Designing a nanobody against a bacterial DUF2203 protein

The target was a bacterial protein of the DUF2203 family, or possibly one domain of it. The site combined helical surface with neighbouring loops and a short stretch of strand.

Target sequence: MGKKYFTVDEVNELIPQLDHHFRKMLLHKKEMSKTTVRLRKLGVEPQLLEAAPPSGAPNVQELHRQLQNHYFSFKQNLLAIERTGGEIKDLELGRVDFPSLEDGREGRLTWQLGVTEAAYRHPLSEEGQSLPFEKAKIRRVG

Starting nanobody: DVQLQESGGGLVQAGGSLRLSCAASGSILAFFNLGWWRQAPGKEREFVARINLLGEITLADSVKGRFTISIDSAENTLALQMNRLKPEDTAVYYCFARGLREYWGQGTQVTVSS

Computed backbone of the complex, before any changes:
Amino acid sequence: MGKKYFTVDEVNELIPQLDHHFRKMLLHKKEMSKTTVRLRKLGVEPQLLEAAPPSGAPNVQELHRQLQNHYFSFKQNLLAIERTGGEIKDLELGRVDFPSLEDGREGRLTWQLGVTEAAYRHPLSEEGQSLPFEKAKIRRVG
Amino acid sequence: DVQLQESGGGLVQAGGSLRLSCAASGSILAFFNLGWWRQAPGKEREFVARINLLGEITLADSVKGRFTISIDSAENTLALQMNRLKPEDTAVYYCFARGLREYWGQGTQVTVSS
Repeated sequence: MGKKYFTVDEVNELIPQLDHHFRKMLLHKKEMSKTTVRLRKLGVEPQLLEAAPPSGAPNVQELHRQLQNHYFSFKQNLLAIERTGGEIKDLELGRVDFPSLEDGREGRLTWQLGVTEAAYRHPLSEEGQSLPFEKAKIRRVG
Repeated sequence: DVQLQESGGGLVQAGGSLRLSCAASGSILAFFNLGWWRQAPGKEREFVARINLLGEITLADSVKGRFTISIDSAENTLALQMNRLKPEDTAVYYCFARGLREYWGQGTQVTVSS
């Protein structure tokens, strides 16, 4: 029943996969937005997870299929990040936190989209700011 | 299997404010629609507010200008800030999440005294 805590090295090894999945999430979110605009231009309010109206034109039905597919892809990439043990804390800025121990106390290692290494966050700063409090250093000898 | 739990309800005087929170057992960012509904005694459940994954917000006319819905991804919670409360806002407030399935919280009581 033990909780997994991550080291800097473990999180840094995950960064390529975190970066890949996060960028796919943002791509599909952008495509969902475009698809909802197109539906609204046709006078249709988008409603995810509902069947297309039985009398809908083929282009409306196709746009609903596209919306649902982009949502599914978004969710699969979100779940892929969470299966690493990371917790997505900011979707717009691209922040993922991992449980860690610092001096025997619970803390967090934070990865930010576009950054090449994780940084420790102080445990008392839970407000979602994407600033490193202390920079974890990877030792050359390991 | 997702569980939603509301908190922050209580008794407040008219004109006051309350902030409701809804915690989820899974990532709240995984849902396309998140929202709040309410039910007063003897009435049907009615819509209050919704926010979607794209950040688009819909508010019931009766709460526009008074209520604000937001997602706190750092805390993994959905929030409803309720200002300038009226006795008519008295109800059980339910958190709602919809993705491939829909999920409801068990509700939190808000009572606004005159």

All structures and binding effects described here came from computation, not experiment. Residues are numbered sequentially along each chain, without an antibody numbering scheme.

In the starting model, the binder's F32 in CDR1 lay against target M32, L48 and Y71. In CDR2, L53 met target M32, Y71 and F74, L54 covered M32, S33 and T36, and E56 formed a salt bridge with R40. Target Y71 also touched L100 in CDR3 and hydrogen-bonded to the backbone of binder A30. Elsewhere, binder S27 hydrogen-bonded to target E82, binder L29 rested on I88, and framework residues S73 and A74 hydrogen-bonded to target K89. Each round applied substitutions to the best design so far and was judged against it.

1. L29F gave a predicted gain in binding. The leucine had touched target I88, whereas the phenylalanine reached both I88 and L91, so the larger ring probably covered more of this hydrophobic patch. Nearby, binder S27 now used its backbone to hydrogen-bond to target E82. F29 was carried forward.

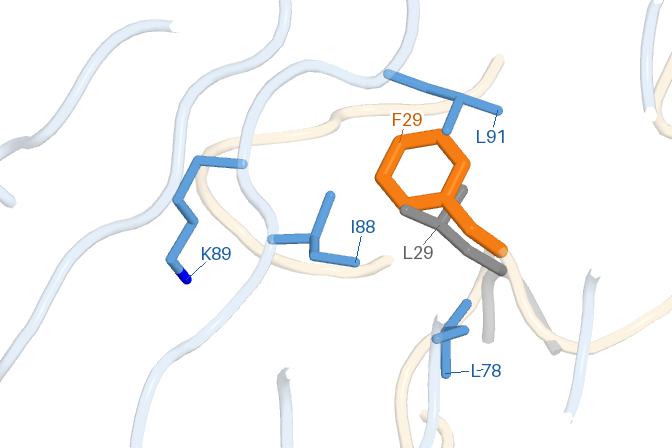
L29F is shown with the old side chain in gray, the new one in orange, and target L78, I88, K89 and L91 in blue. Throughout, dashed lines are the polar contacts of just the one model drawn; the discussion ignores those that don't recur across predictions.

2. With L54S, predicted binding was far weaker. The leucine had lain across target M32, S33 and T36, and the serine variant could not be placed reliably on the target. A small hydroxyl side chain presumably could not replace the nonpolar surface that leucine offered this helix. L54 stayed.

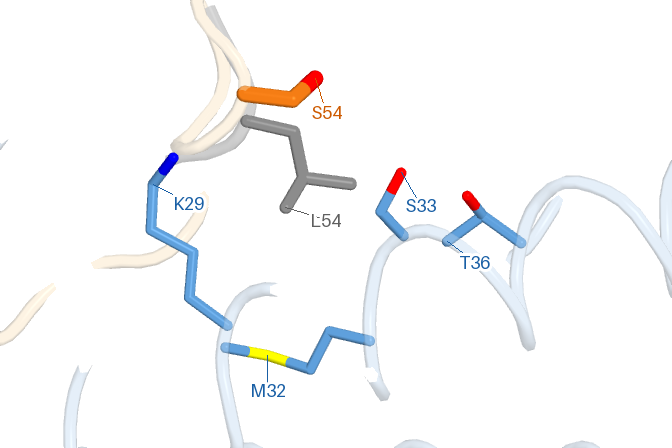
The L54S variant is laid onto the earlier design's pose, beside target K29, M32, S33 and T36.

3. A30Q/G99S left predicted affinity about the same. Binder position 30 kept its hydrogen bond to target Y71, understandably, since it came from the backbone. G99 had only grazed target L48 and Y71; serine made fuller contact with Y71, but binder L100 lost its own, perhaps an even trade. The pair was not adopted.

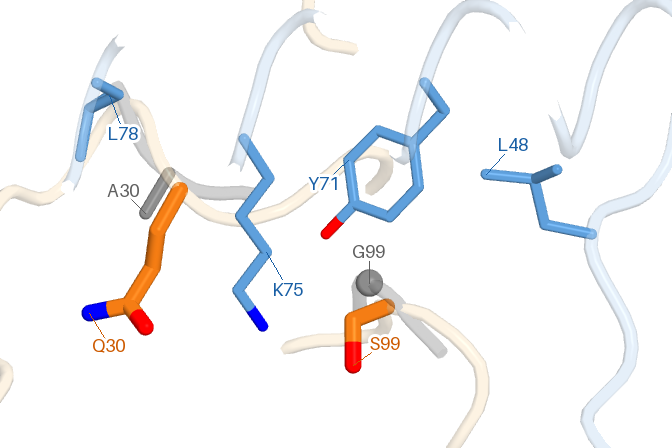
A30Q/G99S is shown with target L48, Y71, K75 and L78.

4. G99N produced a large predicted loss. The asparagine found no lasting partner on the target. Although binder L53 gained contact with Y71, the S27 backbone bond to target E82 disappeared, as did the contacts of binder L54 with T36 and L100 with Y71. Such scattered changes suggested that the larger residue had altered the loop and shifted how the nanobody sat. It was dropped.

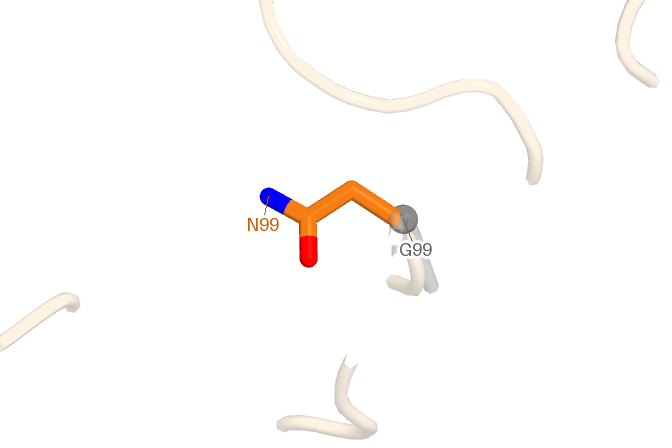
G99N is shown with the old binder laid onto the new pose and no target residue close enough to draw.

5. F32Y made little difference to predicted binding. The tyrosine retained target L48 and Y71 but lost M32, while binder L53 gained Y71 and L54 left T36. The added hydroxyl seemed to be tolerated among these largely nonpolar neighbours without bringing any advantage, and F32 was retained.

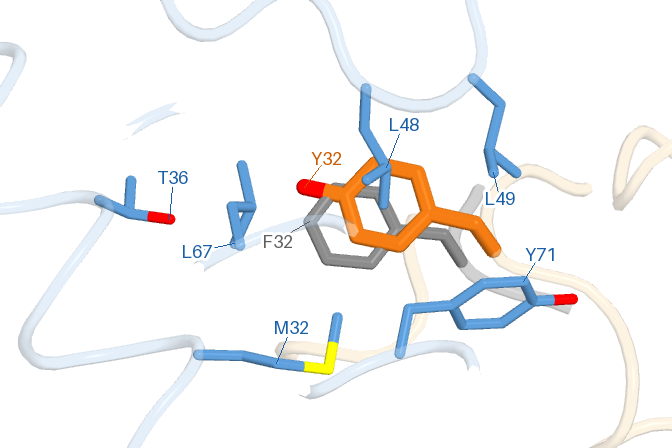
F32Y is shown among target M32, T36, L48, L49, L67 and Y71.

6. For S27K/F29M/G99M/R101K, predicted affinity was much lower. Binder K27 replaced the backbone hydrogen bond to target E82 with a salt bridge and also touched L78. M29 kept target I88 but exchanged L91 for L78, M99 reached target K75, and position 101 had no stable contact before or after. Binder S73 lost its bond to K89, L54 left T36, and L100 left Y71. The new charge pair evidently did not offset the other changes, though no single substitution could be blamed. All were discarded.

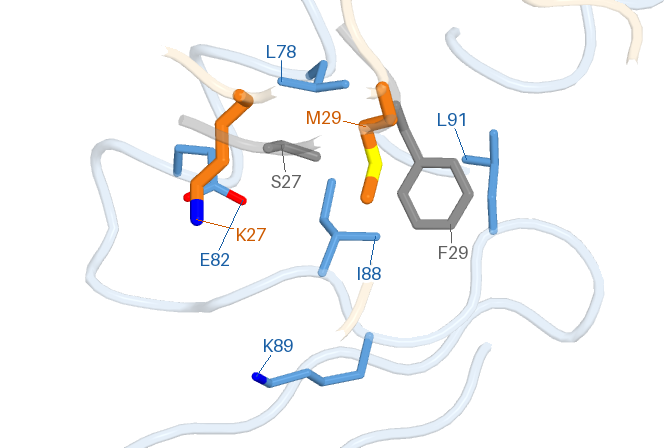
F29M and S27K are shown with target L78, E82, I88, K89 and L91.

7. S27K/G99P weakened predicted binding greatly. This time the lysine touched target E82 without a salt bridge, and the backbone bond was gone. The proline met target Y71, which binder L100 no longer reached. Binder F29 slid from L91 to L78, and S73 lost its bond to K89. Either the long lysine or proline's restricted backbone might have displaced the binder along the target strand, and neither was kept.

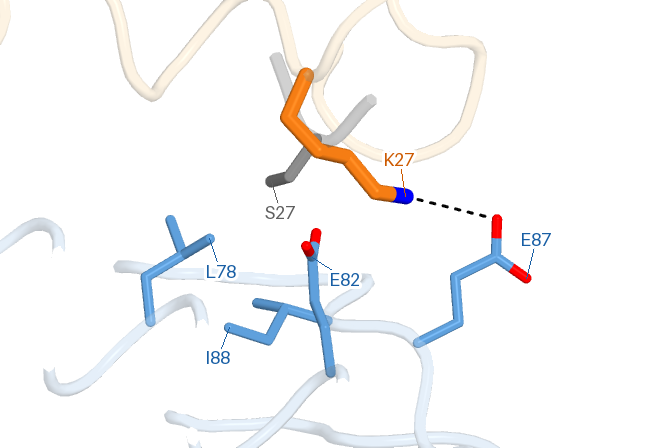
S27K is shown near target L78, E82, E87 and I88.

8. S27G/L53F led to a large predicted loss, and no dependable binding pose emerged. Binder S27 had bonded to target E82, and L53 had nestled against M32 and F74. An aromatic ring may have been too bulky there, or glycine may have loosened CDR1; the round could not separate the two. The best design so far was unchanged.

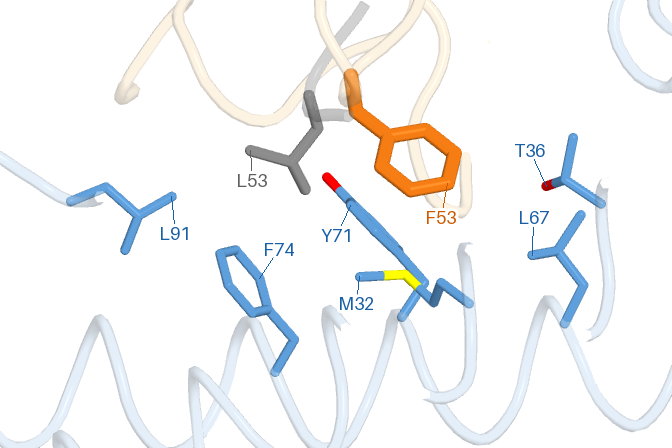
L53F is shown among target M32, T36, L67, Y71, F74 and L91.

9. With F32I/N33I/N52T/G99S, predicted binding was stronger. Binder I32 kept the phenylalanine's contacts with target M32, L48 and Y71 and added L49. Neither asparagine had engaged the target consistently, but I33 and T52 both lay against L48, and S99 hydrogen-bonded to target K75. Binder L53 gained Y71, while L54 lost T36 and L100 lost Y71. Gathering branched side chains around the target's loop leucines plausibly buried more nonpolar surface, although the credit belonged to the set as a whole. All four substitutions were carried forward.

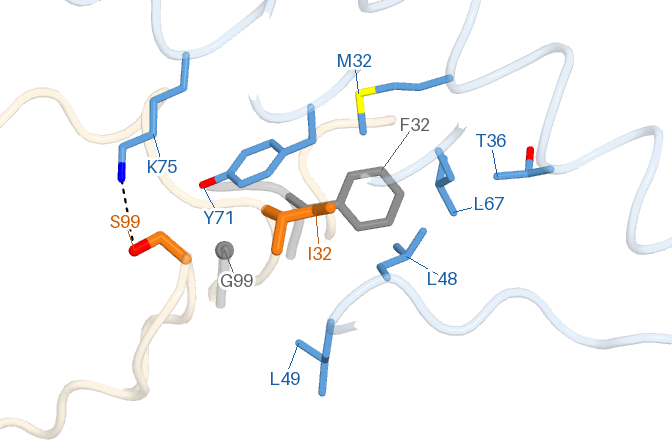
F32I and G99S are shown with target M32, T36, L48, L49, L67, Y71 and K75.

10. L54G lowered predicted affinity sharply. By now the leucine's only steady partner was target M32, yet removing the side chain left no trustworthy model of the complex. Together with L54S, this suggested that the position needed hydrophobic bulk, however modest its footprint looked. The leucine was kept.

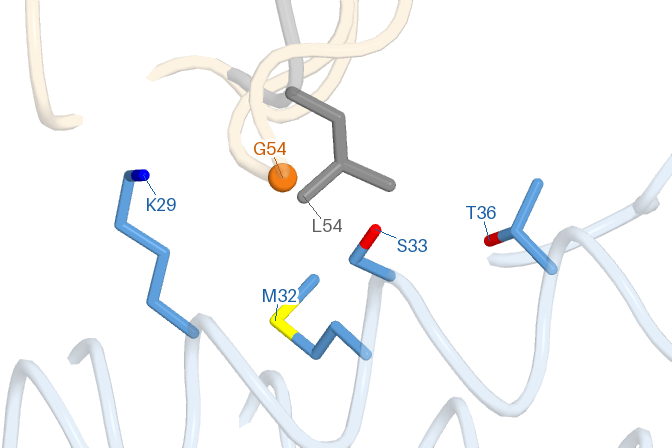
L54G is shown beside target K29, M32, S33 and T36.

11. R98I brought a predicted loss. Both arginine and isoleucine rested against target L49, and binder S99 even gained a hydrogen bond to Y71, so the contacts did not explain the result. A more hydrophobic side chain was not automatically a better neighbour for a leucine, and R98 remained.

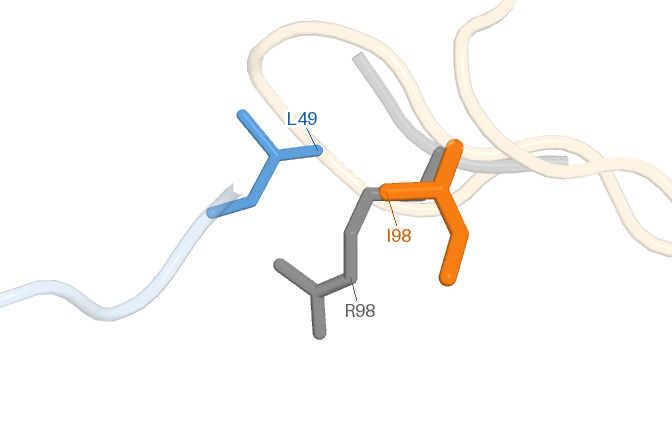
R98I is shown next to target L49.

12. After I33P/L54K/E56W/L100S, predicted binding was far weaker, and the variant had no reliable placement. In the parent design, these binder positions had met target L48, M32, R40 and F72, respectively. The set put proline into CDR1, brought a charge to the hydrophobic contact with M32, removed the acid paired with R40 and shortened a nonpolar side chain in CDR3. Any of these could have contributed, and none was retained.

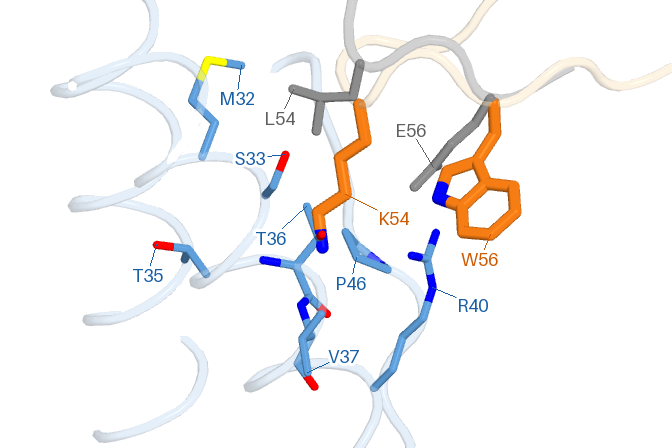
L54K and E56W are shown with the variant laid onto the earlier design's pose, near target M32, S33, T36 and R40.

13. F31M/L53D/L54I/L100A gave a large predicted loss, with no convincing pose to inspect. Binder F31 had only brushed target Y71, while L54 had touched M32 and L100 had touched F72. L53 had sat among target M32, Y71 and F74, where burying a charged aspartate would probably be costly. That remained an inference, given the accompanying substitutions, and the variant was set aside.

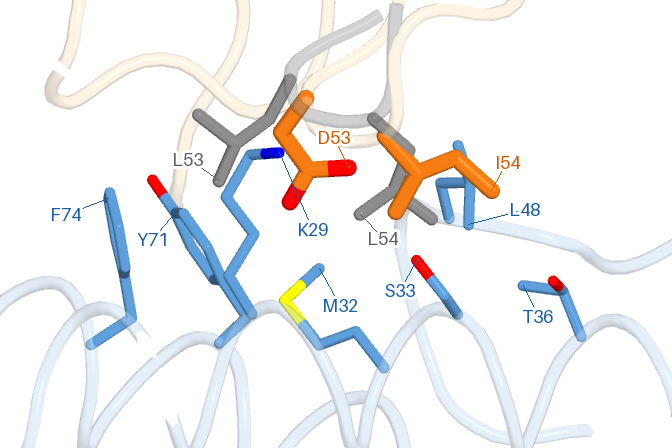
L53D and L54I are shown with the variant laid onto the earlier design's pose, near target M32, T36, Y71 and F74.

14. A30Q/L100E raised predicted affinity. Binder Q30 preserved the backbone hydrogen bond to target Y71, while position 100 exchanged a nonpolar contact with F72 for a salt bridge with target K75. Pairing an acid with that lysine was a plausible explanation, especially as A30Q had been part of a neutral pair in round 3, but neither substitution was tested alone. Both entered the best design so far.

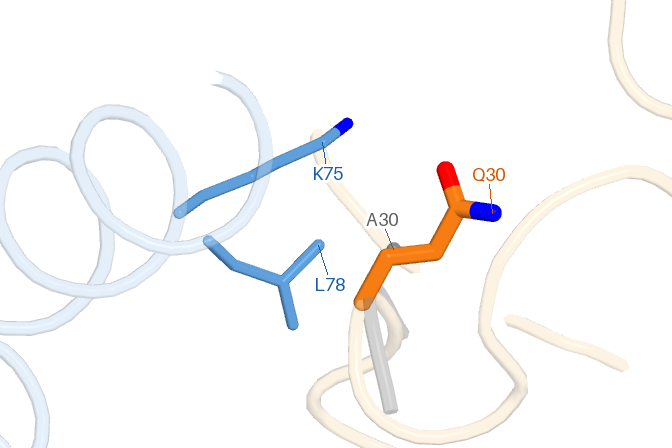
A30Q is shown with target K75 and L78.

15. With G26A/I32S/R50S/L53Y, predicted affinity fell steeply, and the binding geometry became uncertain. Binder G26 and R50 had made only glancing contact with target E82 and L48, respectively. I32, however, had engaged target M32, L48, L49 and Y71, and L53 had engaged K29, M32, Y71 and F74. A small polar residue and a large aromatic at these central positions were the likelier causes, though neither was isolated. The set was rejected.

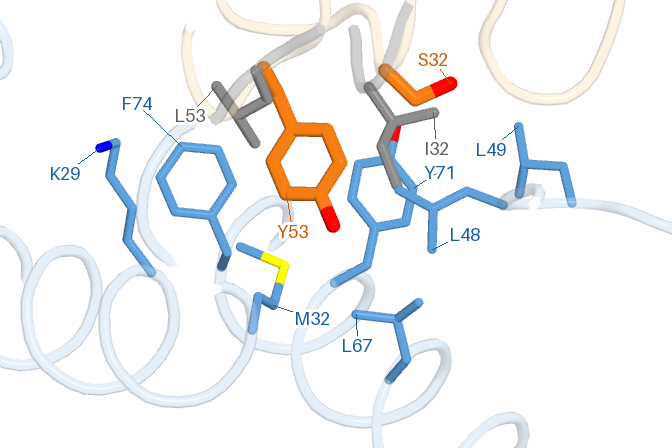
L53Y and I32S are shown among target K29, M32, L48, L49, L67, Y71 and F74.

16. S99M weakened predicted binding. In the best design so far, the serine only skimmed target L49, Y71 and K75. Methionine made closer contact with K75, but neighbouring binder R98 lost a hydrogen bond to the backbone of target L48. The longer side chain seemed to gain its contact at its neighbour's expense, and S99 stayed.

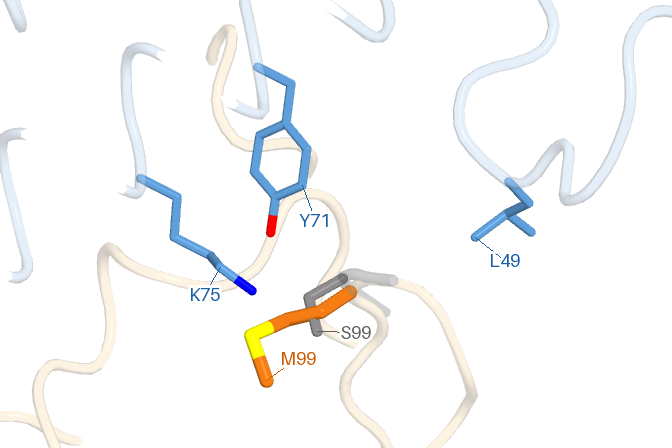
S99M is shown with target L49, Y71 and K75.

17. S99R resulted in a predicted loss. Unlike the serine, the arginine pressed against target K75, bringing like charges together. Binder R98 lost both its bond to the L48 backbone and its salt bridge with target E50, and I32 lost contact with M32. Repulsion may have contributed, but the losses with uncharged methionine and asparagine pointed to size as the shared problem. The substitution was not kept.

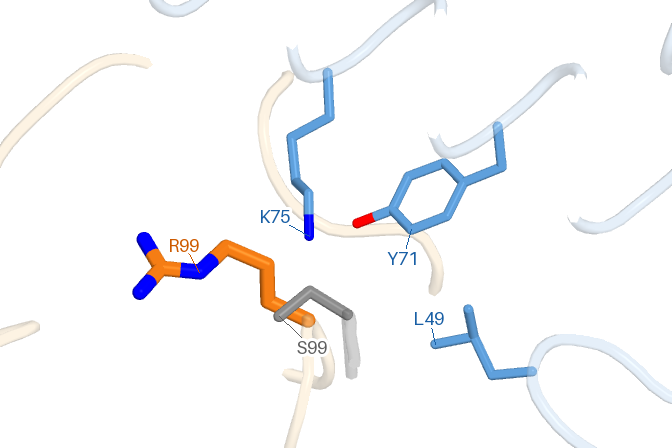
S99R is shown with target L49, Y71 and K75.

The best design overall came from round 14 and carried L29F/A30Q/F32I/N33I/N52T/G99S/L100E. Its predicted binding was far stronger than that of the starting nanobody, and its interface was modelled with confidence.

Final sequence: DVQLQESGGGLVQAGGSLRLSCAASGSIFQFIILGWWRQAPGKEREFVARITLLGEITLADSVKGRFTISIDSAENTLALQMNRLKPEDTAVYYCFARSEREYWGQGTQVTVSS

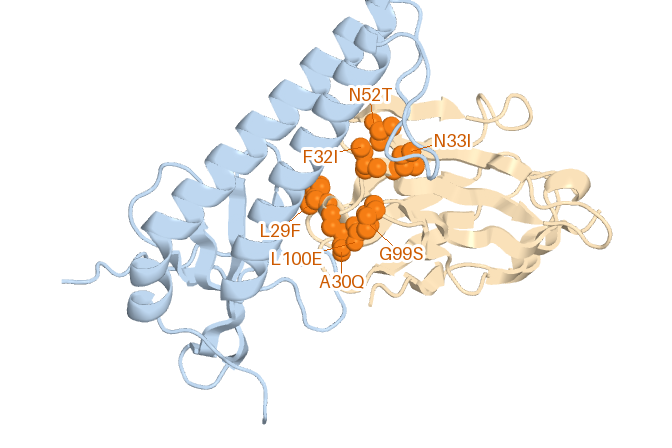
The whole final complex is shown with the target in pale blue, the binder in pale orange and the side chains that differ from the start as orange spheres.

For this target, the predictions favored a hydrophobic centre built from medium-sized side chains. Binder I32, L53 and L54 together covered the surface formed by target M32, L48, L49, Y71 and F74, with I33 and T52 adding contact at L48. The evidence was most direct for L54, where serine or glycine alone caused a large predicted loss. Position 32 also accommodated aromatic rings, whereas every variant with an aromatic or an acid at 53 fared far worse, always alongside other substitutions. At binder position 29, phenylalanine was preferred to leucine and spanned target I88 and L91.

Around that centre, the favored design matched charges, pairing binder E56 with target R40, R98 with E50, and E100 with K75. It also kept hydrogen bonds from the backbones of binder S27 and Q30 to target E82 and Y71, and from framework S73 and A74 to K89. Position 99 did best with a small residue, glycine or serine. The predictions argued against enlarging that side chain, trimming L54 or replacing R98 with isoleucine, and against gaining a contact at the rim while giving up the hydrogen bonds around it.